The starting design was a 74-residue helical minibinder, modelled against a polymerase nucleotidyl transferase domain-containing protein from Acidovorax.

Target sequence: MQPILAPHVRTFVDCLTDLPVQPSSVWLIGSQASGRAQAGSDTDLLVFGPPGLIDAIRATLSQPHGIDCMVLVNGDDFEDPWQEKGGSLSRWRWALKSATEAQYEGNKFIADEPGGSLGQFETRQERAIRIWSS

Starting design: PPPVTEKTIRRYVLDEELRKFMLFALRRMKKANPAEQEEILRKVEENIAQFKDNPAMWEDAQTGLALLKRFAAQ

Predicted starting complex, target first:
Amino acid sequence: MQPILAPHVRTFVDCLTDLPVQPSSVWLIGSQASGRAQAGSDTDLLVFGPPGLIDAIRATLSQPHGIDCMVLVNGDDFEDPWQEKGGSLSRWRWALKSATEAQYEGNKFIADEPGGSLGQFETRQERAIRIWSS
Amino acid sequence: PPPVTEKTIRRYVLDEELRKFMLFALRRMKKANPAEQEEILRKVEENIAQFKDNPAMWEDAQTGLALLKRFAAQ
Repeated sequence: MQPILAPHVRTFVDCLTDLPVQPSSVWLIGSQASGRAQAGSDTDLLVFGPPGLIDAIRATLSQPHGIDCMVLVNGDDFEDPWQEKGGSLSRWRWALKSATEAQYEGNKFIADEPGGSLGQFETRQERAIRIWSS
Repeated sequence: PPPVTEKTIRRYVLDEELRKFMLFALRRMKKANPAEQEEILRKVEENIAQFKDNPAMWEDAQTGLALLKRFAAQ
């Protein structure tokens, strides 16, 4: 089942697909894809495509409000075109369930109070949904 | 070898959440005596042990641990 995309997200995806270097697929990830989103949650996108796509994005588009976008850069690593953020298929343990659904591991560090332990990691199984393909 | 700073952690630890963890540990080590630094390193080793079954995360975690050990050895 395909999610209903907010207008600003649909607009951004349309901008991506109109670039001279086109993505191969766009995936909704994070809280929106997992059904945990609350009012004010950003929309997280993962974009697959050919070499040069991230450069075309940087050259043509501005960072969209309310959207975190990461783009494949070397077959494994993802980079945000505008921020120092990234990830990787390997570290996320990205696993296709179908042509339109994937799972991955999200890890979050939770710091302890000063004077306590260092903190802990929470690991969650996250869902990803393909929302566009070439 | 150049000194280990927060910039070093940001440059070489790739996972965003591991990076936050290693920065948090480094900041505590800066205020710690040598014995306290050894205890912090032990706790770091305990915390990252869960990633042994994820080779890519483990490699990244080991990079962070090595940087913290280098800081403590200075």

Binder helices 2 and 3 lay across the target's strand residues N107 to A111 and F121, and the loop holding its L118. The binder's loops and helix 4 met the target around S90, R91 and R93. All structures and changes in binding described here came from computation, not experiment. Mutations always refer to the binder, and each mutant was compared with the best design so far, initially the starting one.

L18Y, in helix 2, was predicted to harm binding. Tyrosine rested against the target's F121 as leucine had, but elsewhere the binder's D15 lost its salt bridge to the target's R91, and the binder's R28 lost a backbone hydrogen bond. The bulkier ring may have nudged the binder out of place.

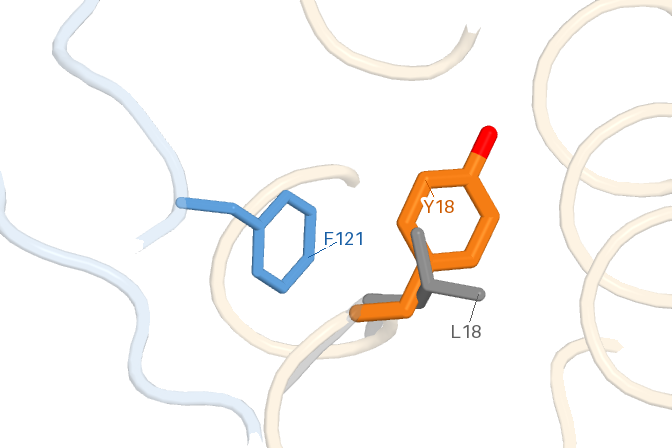
L18Y beside the target's F121, with the old side chain in gray, the new one in orange and target residues in blue. In every panel, a dashed line is a polar contact in that particular model; the discussion ignores those that don't recur across predictions.

With F21Y, also in helix 2, the modelled hold on the target loosened. Both rings sat against the target's F109, L118 and F121. That patch is hydrophobic, so the added hydroxyl probably gave up water for little in return.

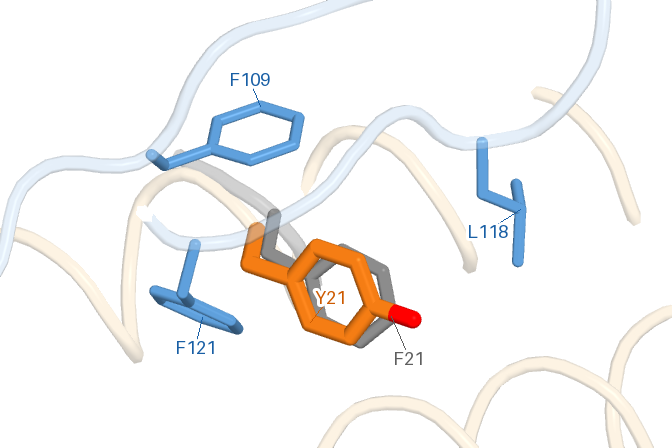
F21Y with the target's F109, L118 and F121.

When E17K was made, the expected binding was far poorer. This helix 2 glutamate had lain along the target's N107 and K108 and hydrogen bonded to the backbone of F109. With lysine, the binder could not be placed reliably. Lysine cannot accept a hydrogen bond, and its charge may also have been unwelcome near the target's K108.

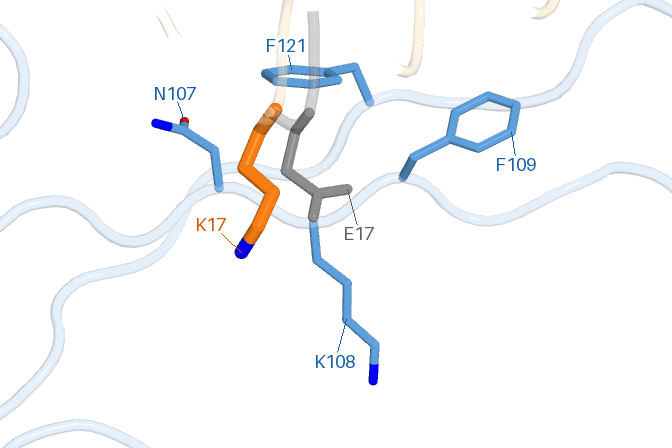
E17K with the target's N107, K108, F109 and F121.

For predicted binding, R28K in helix 2 was inconsequential. Arginine had hydrogen bonded to the target's backbone at E113, G116 and S117. Lysine kept only the G116 bond and the packing against L118, which was apparently enough.

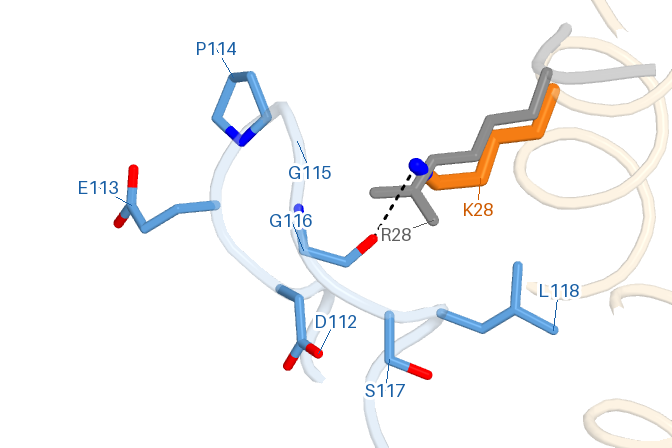
R28K beside the target's loop from D112 to L118.

With F24I, F51T, D53E and A56Y together, the computed hold loosened greatly. In helix 2, I24 kept the target's F109 but no longer reached A111 or L118, while T51 in helix 3 kept F121 but lost N107. E53 and Y56 retained their predecessors' contacts. The D15 salt bridge also went. Shrinking both aromatic residues plausibly left hydrophobic surface uncovered, though no single mutation could be blamed.

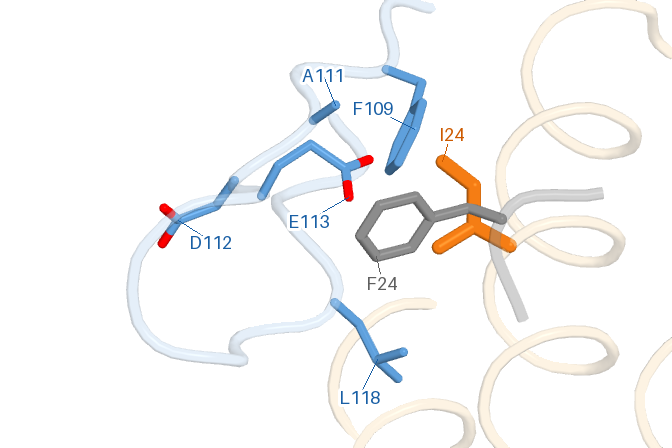
F24I with the target's F109, A111 and L118.

D53W was likely to give comparable binding. This loop aspartate had made a backbone hydrogen bond with the target's R93, which tryptophan only grazed. The bond therefore seemed dispensable.

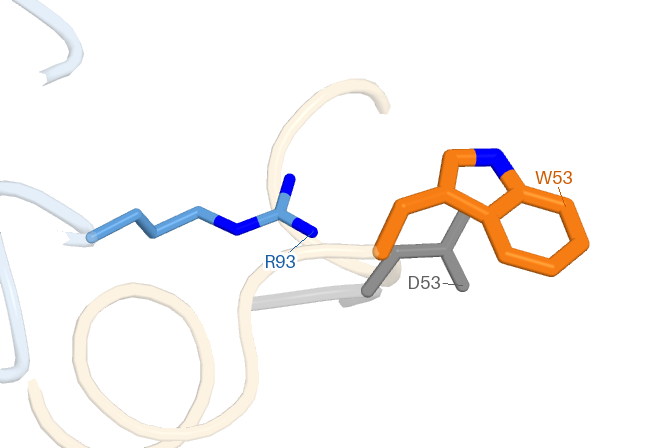
D53W beside the target's R93.

The helix 2 combination E17R, L18V, K20L and R28K was predicted to be very harmful, and gave no trustworthy pose. R28K had been tolerated alone, L18V shortened a side chain resting on the target's F121, and K20 had only brushed F109. By analogy with E17K, I suspected the positive charge at 17, but this mutant did not isolate it.

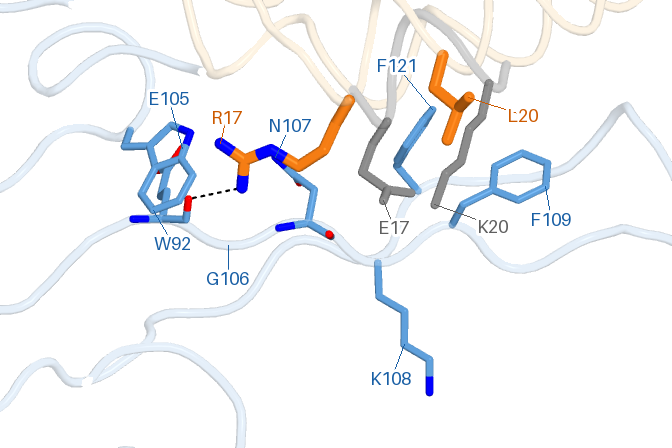
E17R and K20L near the target's N107, K108 and F109.

With L14I, E17M, A25S and F51D, the predicted hold was much looser, and the binder's position was again uncertain. L14 and A25 had been marginal contacts. Methionine, however, removed the polar tip that E17 offered the target's backbone, and aspartate put a charge where F51 had covered the target's F121. Either could have been costly.

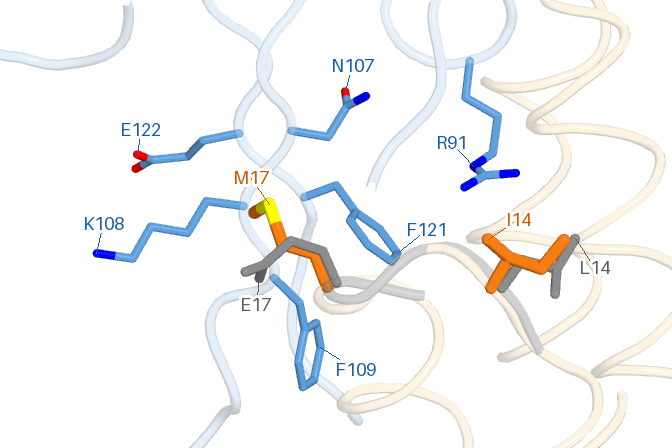
E17M and L14I laid onto the earlier design's pose, near the target's R91 and N107 to F109.

When D15I, E16Y, E17D and V44R were combined, the expected binding was far poorer, with no dependable model of the complex. Isoleucine could not form the salt bridge to the target's R91, aspartate may have been too short to reach its F109 backbone, and arginine brought charge near its L118. E16 had only skimmed the target's K85. These effects could not be separated.

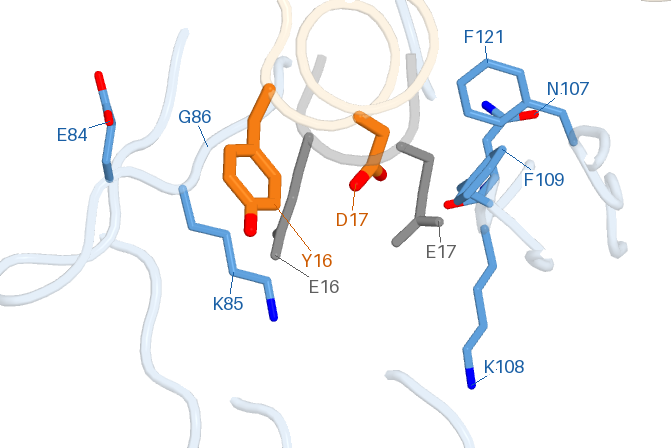
E17D and E16Y with the target's K85 and N107 to F109.

For computed binding, F51Y in helix 3 was harmful. Tyrosine kept the packing against the target's N107 and F121 and even added a hydrogen bond to N107, while the binder's R28 lost its bond to the target's E113. The contacts did not really explain the drop, but a new hydrogen bond need not repay the cost of stripping water from a hydroxyl.

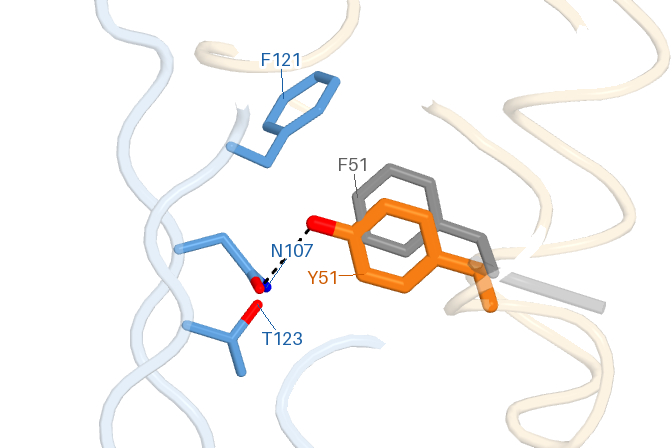
F51Y with the target's N107, F121 and T123.

With D15N, in the loop before helix 2, the modelled hold loosened sharply. Asparagine hardly reached the target's R91, where aspartate had formed a salt bridge, and the binder's L14 leaned on R91 instead. Since the two side chains are nearly the same size, the negative charge was probably what mattered.

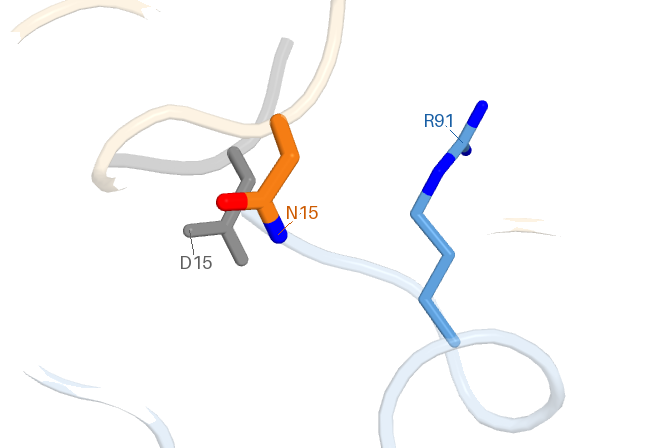
D15N beside the target's R91.

When R28S was made, the predicted binding was poorer. Serine lost both the backbone hydrogen bonds and the packing on the target's L118. Taken with R28K, this suggested that the position needed a long side chain, perhaps a positive one, to reach the loop.

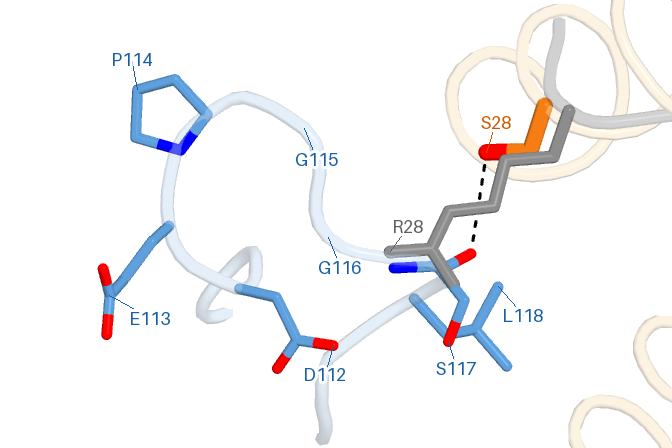
R28S beside the target's loop from D112 to L118.

E17Q was computed to be inconsequential for binding. Glutamine kept the packing along the target's N107 and K108 and the bond to its F109 backbone. Negative charge thus appeared optional here. A hydrogen bond acceptor at glutamate's reach fitted all the results, since lysine, arginine, methionine and aspartate each lack the polarity or the length to provide one.

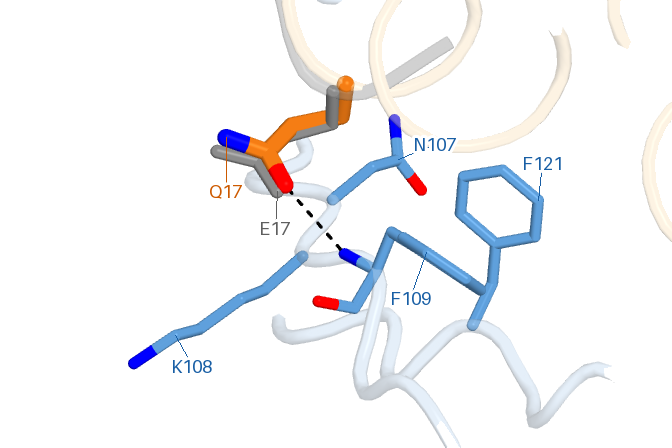
E17Q with the target's N107, K108, F109 and F121.

With L14W, the predicted hold loosened greatly. Leucine in this loop had only grazed the target's R91, whereas tryptophan pressed against D77, E79, G87 and R91 and hydrogen bonded to the G87 backbone. The target's R91 then paired with the binder's D60 instead of D15. As with D15N, losing that particular salt bridge seemed to outweigh any added contact.

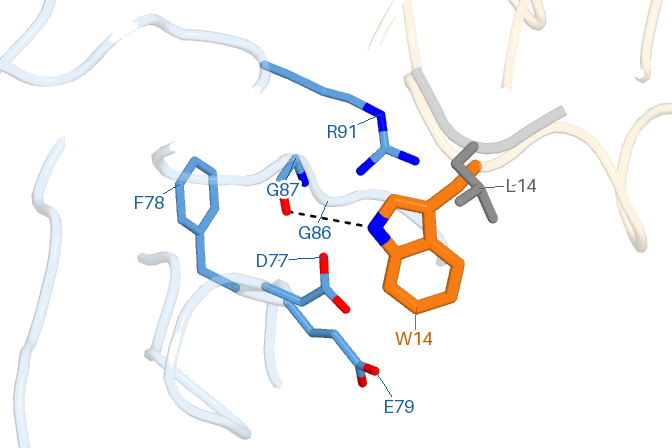
L14W with the target's D77, E79, G87 and R91.

M22F, in helix 2, was likely to give better binding, and this mutant became the best design so far. Neither side chain touched the target consistently, so the contacts offered no explanation. Phenylalanine may have firmed up the binder's own packing, but that was only a guess.

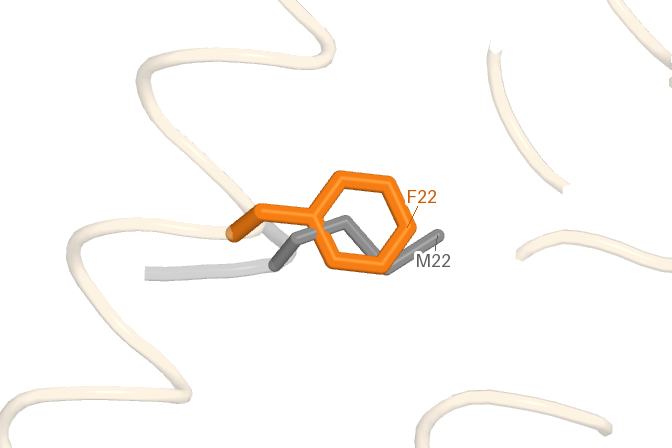
M22F, with no target residue close enough to be drawn.

Added to the M22F design, L14R, R19N, F21L and A56D were predicted to be harmful. R14 brought positive charge close to the target's R91, and N19 gave up a faint contact with its E84. L21 still met the target's F109, L118 and F121, and D56 still met S90 and R91. Repulsion at 14 or thinner packing at 21 might have contributed, but neither was tested alone.

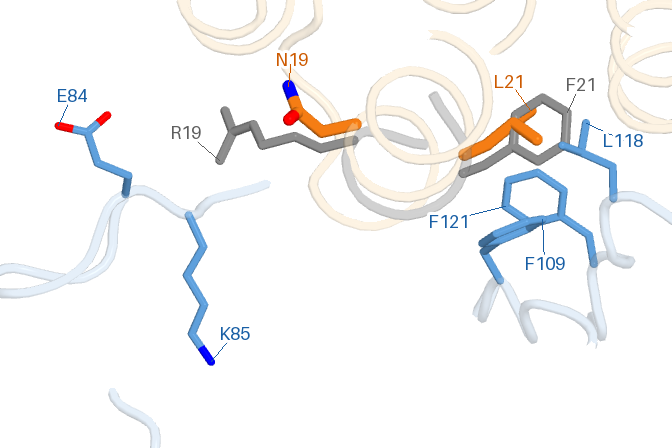
F21L and R19N with the target's E84, F109, L118 and F121.

With Y12E, L14K, N47I and D53S on the M22F design, the computed hold tightened, and all four were carried forward. In helix 3, N47 had only skirted the target's L118 to F121, whereas isoleucine packed against both L118 and F121, although the binder's K43 slipped off L118. E12 stayed clear of the target, K14 merely brushed its R91, and S53 kept the backbone bond to R93. Extra hydrophobic cover from I47 was a plausible explanation, but the gain belonged to the set. It also showed that a positive residue at 14 could be tolerated.

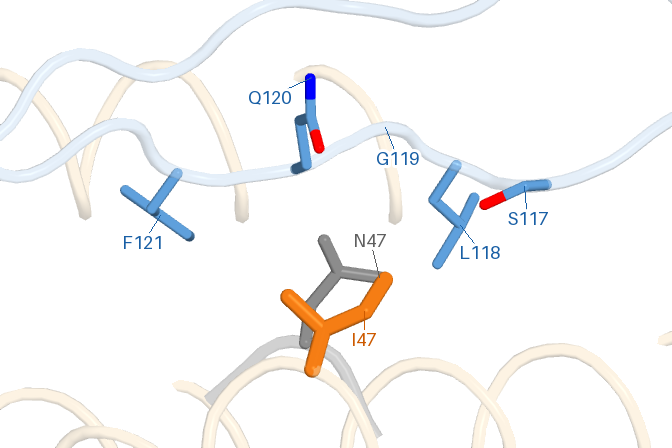
N47I with the target's S117 to F121.

When K7A, N33T, V44A and S53D were added to that design, the expected binding was comparable, so they were not kept. Positions 7 and 33 stayed away from the target, and 44 remained at the fringe of its L118. D53 added a salt bridge to the target's R93, and the binder's A25 and K43 settled against L118, without a net benefit. As D53W had suggested, the side chain at 53 seemed to matter little.

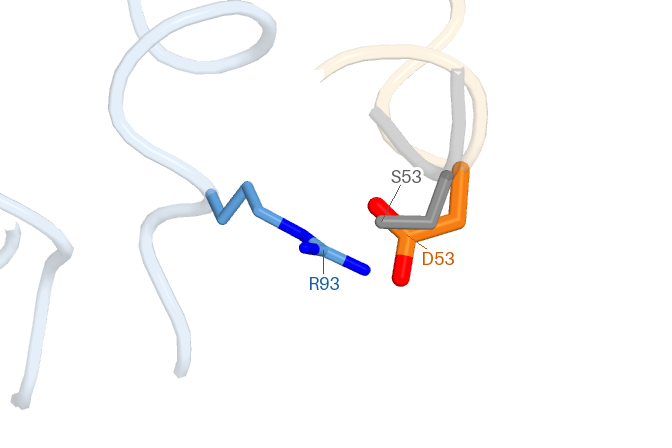
S53D beside the target's R93.

The best design overall therefore carried Y12E, L14K, M22F, N47I and D53S. It had a confidently modelled interface and was predicted to bind better than the starting design.

Final design: PPPVTEKTIRREVKDEELRKFFLFALRRMKKANPAEQEEILRKVEEIIAQFKSNPAMWEDAQTGLALLKRFAAQ

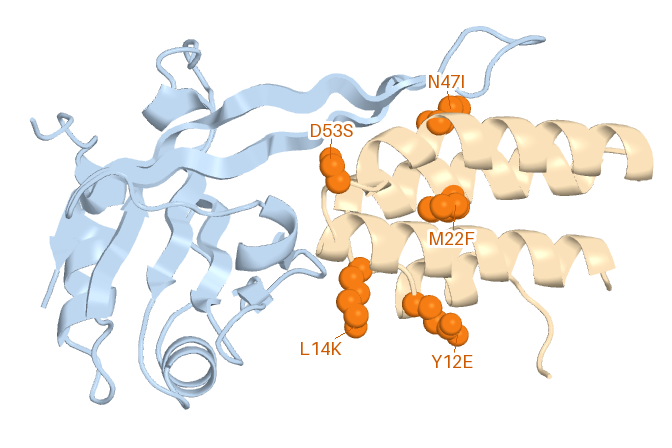
The final complex, with the target in pale blue, the binder in pale orange and the side chains that differ from the start as orange spheres.

The predictions favored a binder that covered the target's F109, L118 and F121 with nonpolar side chains: leucine at 18, phenylalanine at 21, 24 and 51, and isoleucine at 40 and 47. The evidence for 24 and 47 came only from combined mutations, and 40 was never varied. Around that patch, they favored aspartate at 15 for the target's R91, glutamate or glutamine at 17 for its F109 backbone, and arginine or lysine at 28 to reach the L118 loop. Position 53 was permissive, and phenylalanine at 22 helped without steady target contact.

The things to avoid, by the same predictions, were tyrosine at 18, 21 or 51, loss of the charge at 15, a positive side chain at 17, a short one at 28, and tryptophan at 14, where added contacts came at the expense of the D15 salt bridge.